# Replacements in a nanobody against a Roadblock/LC7 domain protein

The target is a Roadblock/LC7 domain-containing protein from Nitrososphaerota. Its site spans helices, strands and loops, mixing charged and polar side chains with hydrophobic ones. Every structure and binding outcome here is a computed prediction, not a measurement.

Target sequence: MNHQQLIDTIMNNDKNIRFTTICNMVGDIEVTGQSEGIEKFLTTEETKENLESAAQAWLHARKTIAKKIGKGLYTLTAYEKLKRVTVPLEDGFLLLATMDNTCDQTQTIDGILKLVHNHA

Starting nanobody: EVQLVESGGGLVQAGGSLRLSCAASGFTFSISSMTWYRQAPGKEREWVAAINRRGRTAYADSVKGRFTISRDNSKNTVYLQMNSLKPEDTAVYYCNVNVQLGPDRYRGYWGQGTQVTVSS

Modelled complex:
């Protein structure tokens, strides 16, 4: 899977997406994408910590919950200023995207999931 | 100059063990995540194991329970202990680090690899 191409496709497909990154399951960033002119809320270190925490949560869920009810598809966390989605990739990486609160979250998430599943 | 040098590969019978080492220089090792990949002939390079700056680890499903990644920050070295080796573990094993070059720019560096061959 070409991670840079996936991020570029996601960012080009939906202007409501503010930031996209792909990391491995210990939170190590491989690639990022940022919308132009959008102010960053988090420092680089805060972003790394956020990714480390998200990756660890996914690893824990895989050991416990997924054995009973199937693999996790995505998470959504809604904050006062933005929404955050995480999506596990089939190659063992983790995608994180942030989006504006004014977007249609269902439509945006479905678009991300479709691109993830169709991307080679 | 970032340099990663793998060692410890070789020929081993199925069920055997090997320990790989990756000596690193040219970046701040103690705050970096380190990752092992492998590539079998005719196949795409695949993720194997990673360890972050906090010592948290993650493994591909195919090696979980058999492989252990560890690090020694005093020696700038990451290790991969490979137990219960199978013929399908035969590959060139690569050490990898992603270094942040700017706020939104990351670059991956790779060693030259070390060959692991597991005979039936």
């Amino acid at each position: 899977m070409n991670h840079q191409q996936l991020i570029d496709t996601i960012m080009n497909n939906d202007k409501n997406i503010r930031f996209t990154t792909i990391c491995n399951m210990v939170g190590d960033i491989e690639v990022t994408g940022q919308s132009e002119g959008i102010e960053k809320f988090l420092t680089t270190e805060e972003t790394k910590e956020n990714l480390e925490s998200a990756a660890q949560a996914w690893l824990h869920a895989r050991k416990t919950i997924a054995k009973k009810i199937g693999k996790g598809l995505y998470t959504l966390t809604a904050y006062e200023k933005l929404k955050r989605v995480t999506v596990p990739l089939e190659d063992g990486f983790l995608l994180l995207a942030t989006m504006d609160n004014t977007c249609d979250q269902t439509q945006t998430i479905d678009g991300i999931l479709k691109l993830v599943h169709n991307h080679a | 100059e970032v340099q990663l040098v793998e060692s410890g590969g070789g020929l081993v019978q199925a069920g055997g063990s090997l320990r790989l080492s990756c000596a690193a220089s040219g970046f701040t090792f103690s705050i970096s995540s380190m990752t092992w990949y492998r590539q079998a002939p005719g196949k795409e390079r695949e993720w194997v194991a990673a360890i972050n700056r906090r010592g948290r680890t993650a493994y591909a499903d195919s090696v979980k329970g058999r492989f252990t990644i560890s690090r020694d920050n005093s020696k700038n070295t990451v290790y991969l202990q490979m137990n219960s080796l199978k013929p399908e573990d035969t590959a060139v094993y690569y050490c990898n680090v992603n270094v942040q070059l700017g706020p939104d720019r990351y670059r991956g560096y790779w060693g030259q690899g070390t060959q692991v061959t597991v005979s039936s």

Numbering runs sequentially along each chain, without an antibody scheme. Replacements are always in the nanobody, and each mutant is compared with the working design, the best so far.

## Mutant 1

Alanine 50 to leucine and arginine 54 to glutamine in CDR2, with asparagine 98 to aspartate and tyrosine 106 to arginine in CDR3, rank far lower. No reliable pose emerges. The original residues meet the target's Val26, Glu49, Glu52, Asp28, Ile29 and Thr32. Trading a hydrogen bond to Asp28 for charge repulsion is one plausible cause among several.

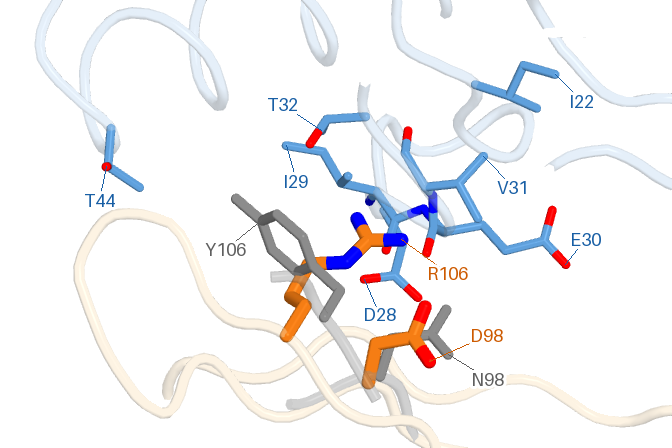
Tyrosine 106 to arginine and asparagine 98 to aspartate, laid onto the earlier pose near target Asp28, Ile29 and Thr32, with old side chains gray, new ones orange and target residues blue. Throughout, dashed lines are the polar contacts of just the one model drawn; the description keeps to bonds found in a majority of the models.

## Mutant 2

With arginine 53 to isoleucine, arginine 56 to glutamate and tyrosine 106 to phenylalanine, the mutant ranks lower. Position 53 loses salt bridges to target Glu45 and Glu52, and position 56 leaves target Gln56. Phe106 still lies against the target's Ile29 and Thr32, but the pose shifts, breaking hydrogen bonds to its Asn24 and Val26.

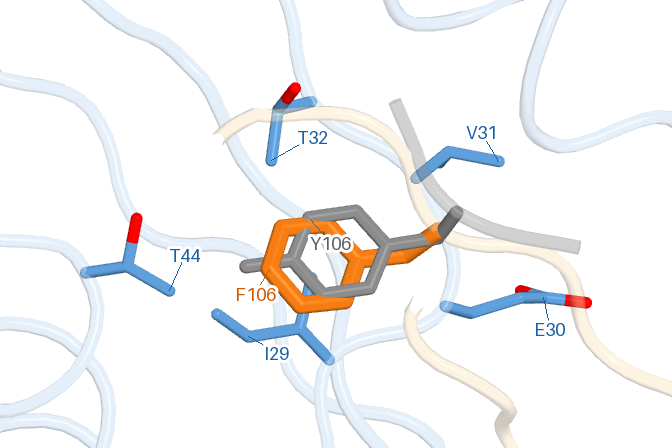
Tyrosine 106 to phenylalanine beside target Ile29, Glu30, Thr32 and Thr44.

## Mutant 3

Threonine 35 to glutamine in CDR1, alanine 50 to tyrosine, arginine 53 to tyrosine and aspartate 104 to tyrosine in CDR3 rank far lower. The binding geometry is uncertain. Thr35 normally hydrogen-bonds to target Asn24 and Ala50 rests on target Val26, so larger side chains may crowd that loop.

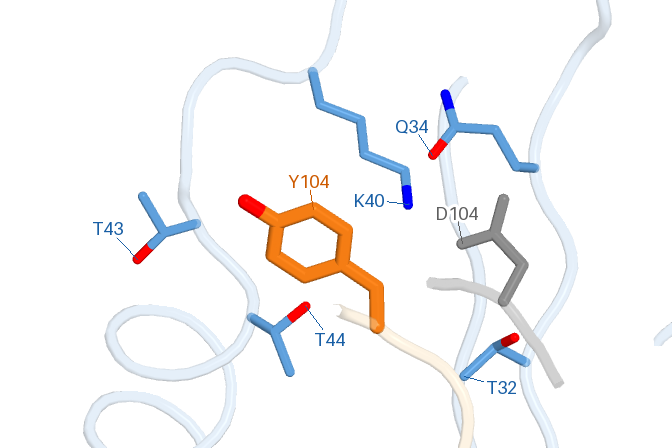
Aspartate 104 to tyrosine, laid onto the earlier pose near target Thr32, Gln34 and Lys40.

## Mutant 4

The combination of serine 33 to glutamate in CDR1, arginine 54 to isoleucine and proline 103 to asparagine in CDR3 ranks far lower, without a dependable pose. Glu33 could repel target Asp28, and isoleucine cannot reproduce Arg54's salt bridges to target Glu49 and Glu52. Neither effect is isolated.

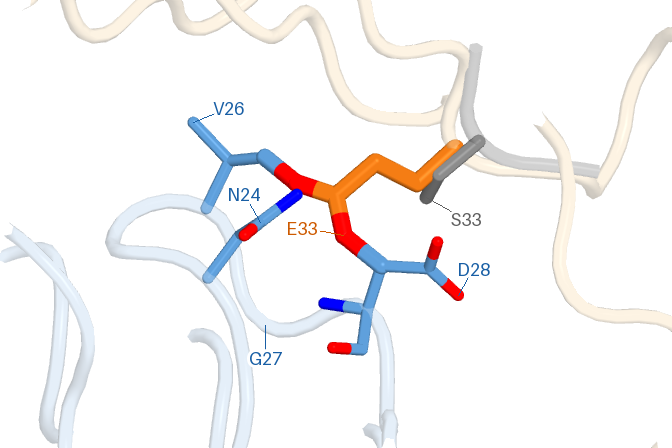
Serine 33 to glutamate near target Asn24, Val26 and Asp28.

## Mutant 5

Serine 33 to alanine ranks higher. Both side chains sit against target Asp28, so the contacts do not explain the gain, though the hydroxyl is evidently dispensable. This mutant becomes the working design.

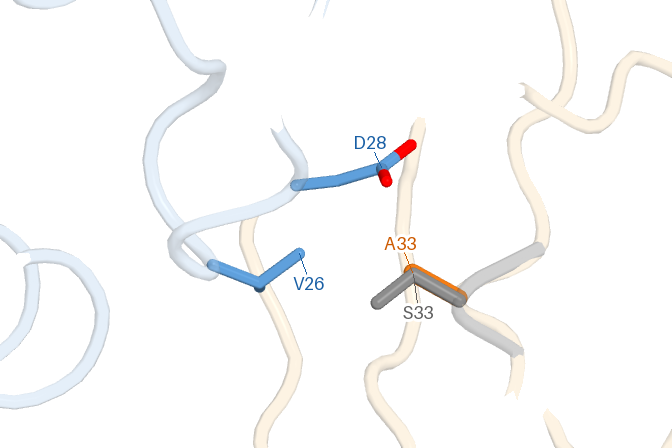
Serine 33 to alanine beside target Val26 and Asp28.

## Mutant 6

Aspartate 104 to lysine ranks lower. Aspartate forms a salt bridge with target Lys40 and a backbone hydrogen bond to target Thr32, whereas lysine only leans on target Gln34. Losing both links while bringing positive charge toward Lys40 probably explains the drop.

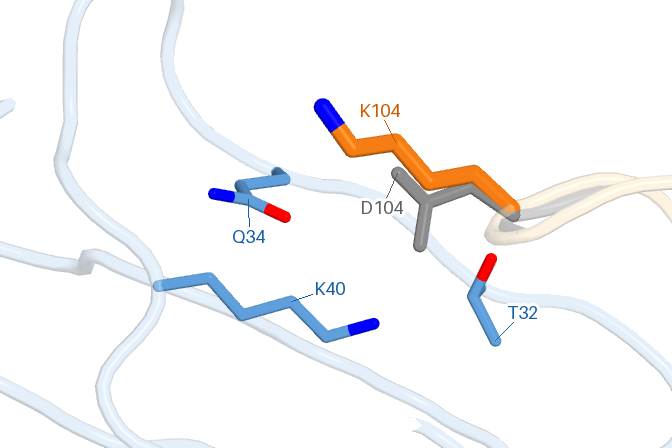
Aspartate 104 to lysine near target Thr32, Gln34 and Lys40.

## Mutant 7

Together, arginine 56 to valine, alanine 58 to leucine and aspartate 104 to glutamate rank far lower. No trustworthy pose is found. In the working design, CDR2's Ala58 fits against target Met25 and Leu59, where leucine may be too large. The longer acid at 104 could also disturb the pairing with target Lys40.

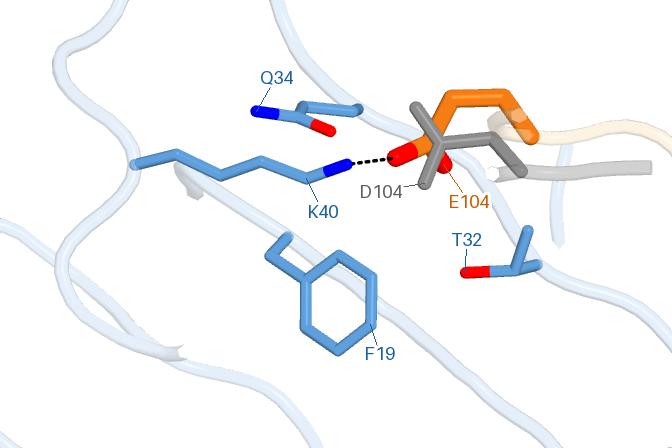
Aspartate 104 to glutamate near target Thr32, Gln34 and Lys40.

## Mutant 8

Isoleucine 51 to phenylalanine in CDR2, arginine 53 to asparagine and aspartate 104 to histidine leave the rank about level. Position 51 only grazes target Val26 either way. Asn53 gives up salt bridges but also removes a positive charge near target Lys48. His104 keeps the bond to target Thr32 and exchanges the Lys40 salt bridge for a hydrogen bond to target Gln34. Gains and losses may cancel, and the working design stays.

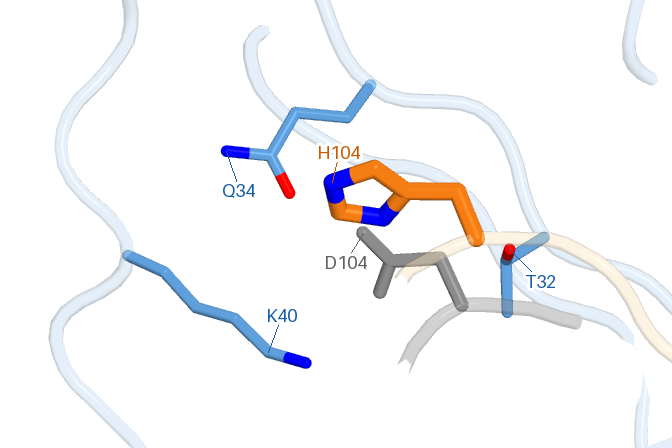
Aspartate 104 to histidine beside target Thr32, Gln34 and Lys40.

## Mutant 9

The mutant carrying asparagine 52 to valine in CDR2, asparagine 98 to arginine and proline 103 to serine ranks far lower. Its placement is unresolved. The two asparagines normally hydrogen-bond to the target's Val26 backbone and Asp28, respectively, so both replacements put links to the same loop at risk.

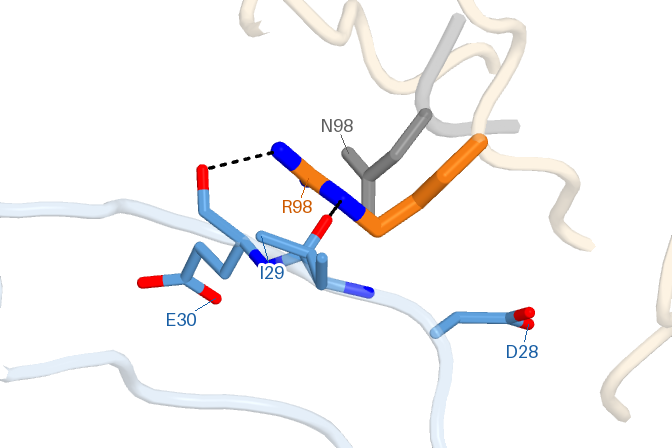
Asparagine 98 to arginine near target Asp28, Ile29 and Glu30.

## Mutant 10

Isoleucine 31 to methionine in CDR1, proline 103 to aspartate, aspartate 104 to tyrosine and tyrosine 106 to phenylalanine rank about the same. Asp103 takes over the salt bridge to target Lys40, and Tyr104 spreads across target Phe19, Thr43, Thr44 and Thr47. Phe106 stays on target Ile29. Backbone bonds from positions 31 and 104 to target Lys48 and Thr32 disappear, perhaps offsetting the broader contact. Nothing is carried forward.

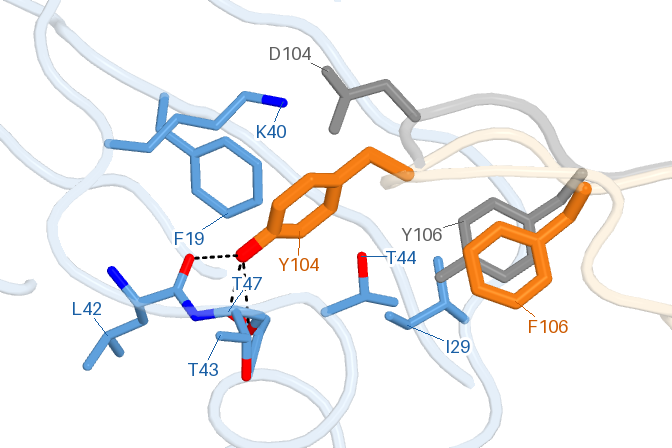
Aspartate 104 to tyrosine and tyrosine 106 to phenylalanine among target Phe19, Ile29, Lys40 and Thr44.

## Mutant 11

Arginine 53 to tyrosine, arginine 56 to proline and tyrosine 106 to leucine rank lower. Tyr53 finds no lasting partner, and Pro56 only brushes target Val26 and Gln56. Leu106 keeps target Ile29 but leaves Thr32, which also loses its bond to the nanobody's Asp104. A looser hold on that strand may contribute.

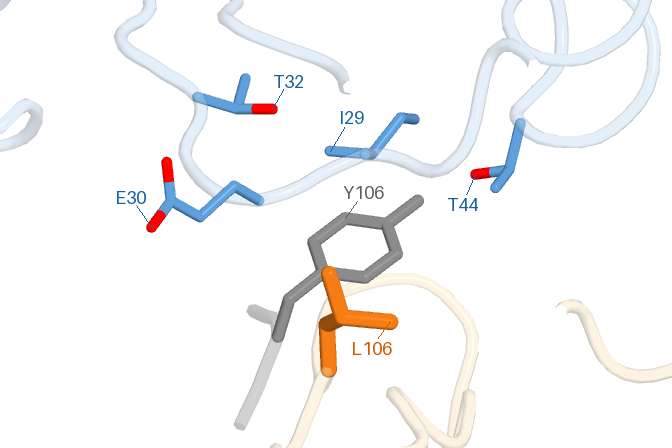
Tyrosine 106 to leucine beside target Ile29, Glu30 and Thr32.

## Mutant 12

With asparagine 52 to lysine, glutamine 100 to leucine in CDR3, proline 103 to alanine and tyrosine 106 to histidine, the design ranks far lower. No credible pose results. Gln100 and Pro103 have little contact to lose, so suspicion falls more on Asn52's bond to target Val26 and Tyr106's packing against target Ile29 and Thr32.

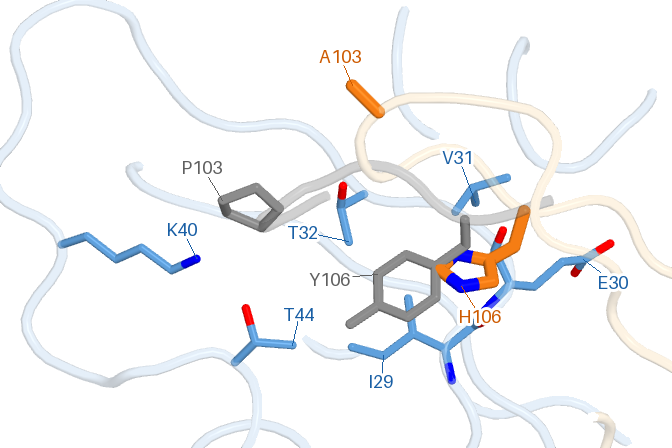
Tyrosine 106 to histidine and proline 103 to alanine near target Ile29, Thr32, Lys40 and Thr44.

## Mutant 13

Arginine 56 to threonine leaves the rank essentially unchanged. Arginine lies against target Gln56, while threonine merely skims target Val26. The long, charged side chain appears to add little here. The working design is retained.

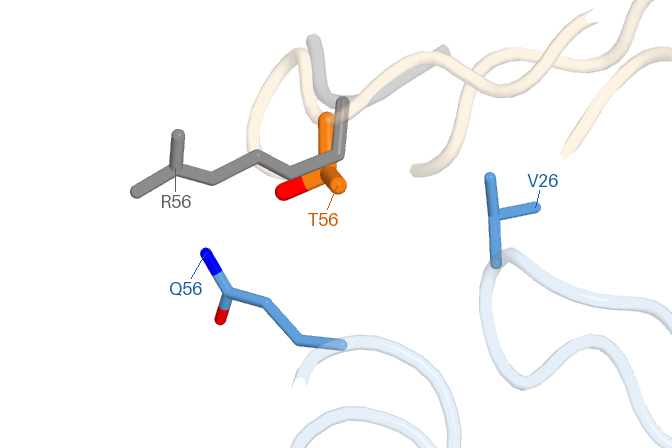
Arginine 56 to threonine near target Val26 and Gln56.

## Mutant 14

Asparagine 52 to valine ranks far lower, with no reliable pose. Asparagine both rests against target Val26 and hydrogen-bonds to its backbone. Valine has no amide to make that bond, which suggests a key anchor is lost. This replacement alone could account for mutant 9.

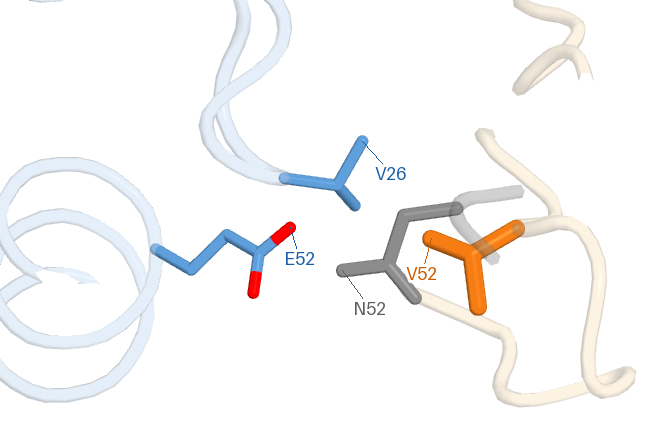
Asparagine 52 to valine near target Val26 and Glu52.

## Mutant 15

Arginine 53 to glutamate, glutamine 100 to histidine and proline 103 to asparagine rank higher. Position 53 trades salt bridges with target Glu45 and Glu52 for one with target Lys48, although it now has a like charge near Glu45. The nanobody's Arg54 pairs with Glu45, and its Asn52 hydrogen-bonds to target Glu52. His100 settles against target Thr44, while Asn103 has no steady partner. Better charge matching may help, but credit cannot be divided. All three enter the working design.

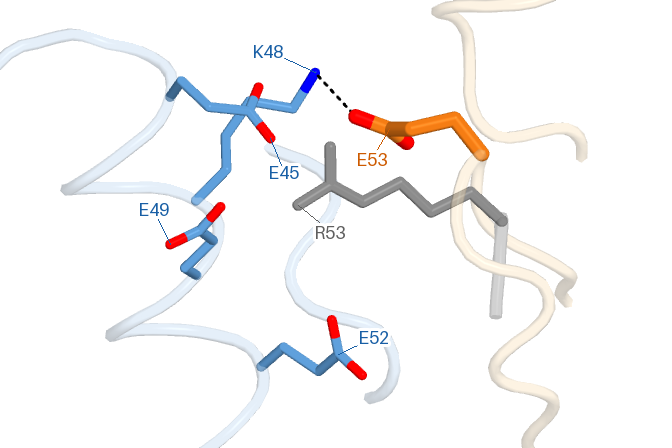
Arginine 53 to glutamate among target Glu45, Lys48, Glu49 and Glu52.

## Mutant 16

Arginine 56 to isoleucine, histidine 100 to glutamine, asparagine 103 to glutamate and aspartate 104 to asparagine rank higher. Ile56 keeps packing against target Glu52 and Gln56, without the salt bridge arginine makes in the working design. Gln100 hydrogen-bonds to target Thr44, and Glu103's backbone to target Lys40. Asn104 keeps the Thr32 bond and replaces its salt bridge with hydrogen bonds to target Gln34 and Lys40. This polar network may underlie the gain, and all four are kept.

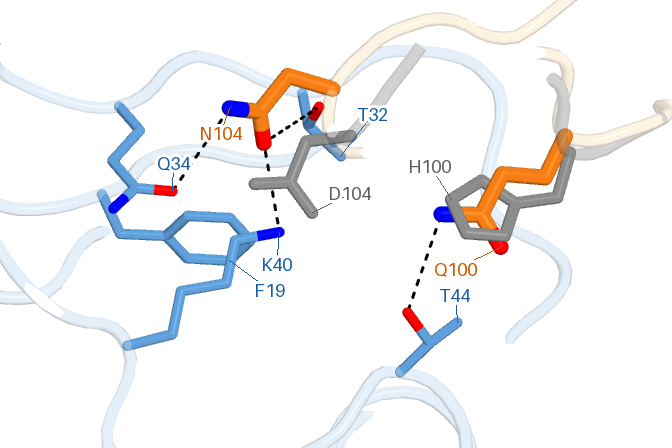
Aspartate 104 to asparagine and histidine 100 to glutamine beside target Thr32, Gln34, Lys40 and Thr44.

## The resulting design

Mutant 16 is the best overall, ranking far higher than the start with a confidently predicted interface. It carries Ala33, Glu53, Ile56, Glu103 and Asn104, with Gln100 restored.

Final sequence: EVQLVESGGGLVQAGGSLRLSCAASGFTFSISAMTWYRQAPGKEREWVAAINERGITAYADSVKGRFTISRDNSKNTVYLQMNSLKPEDTAVYYCNVNVQLGENRYRGYWGQGTQVTVSS

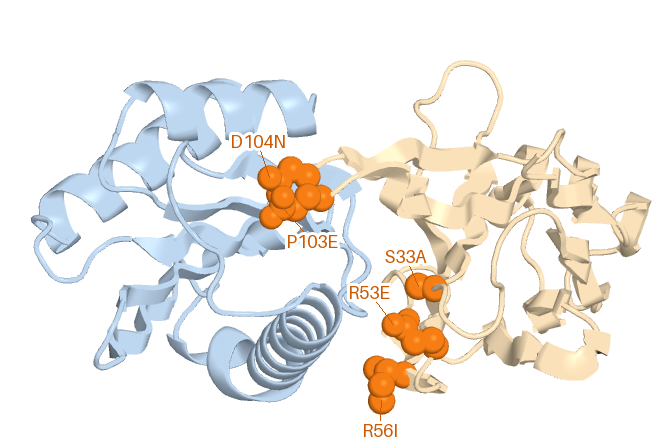
The final complex, with the target pale blue, the nanobody pale orange and side chains that differ from the start as orange spheres.

## What the predictions favor

The target's loop from Asn24 to Ile29 favors compact partners. The nanobody's Asn52, bonded to the Val26 backbone, has the clearest support, and alanine beats serine at 33. Thr35 and Asn98 supply hydrogen bonds, while Ala50 and Ala58 supply close packing, though these four are only changed in groups.

Against the target's charged helix, the best design pairs Glu53 with Lys48 and Arg54 with Glu52, and position 56 needs no charge. In CDR3, it uses Gln100 to bond to target Thr44, Asn104 to link target Thr32, Gln34 and Lys40, and an aromatic Tyr106 to cover target Ile29 and Thr32.

The predictions argue directly against valine at 52 and lysine at 104. More tentatively, they disfavor bulk at 35, 50 and 58, acids facing target Asp28, hydrophobic residues at 53, and removal of Arg54.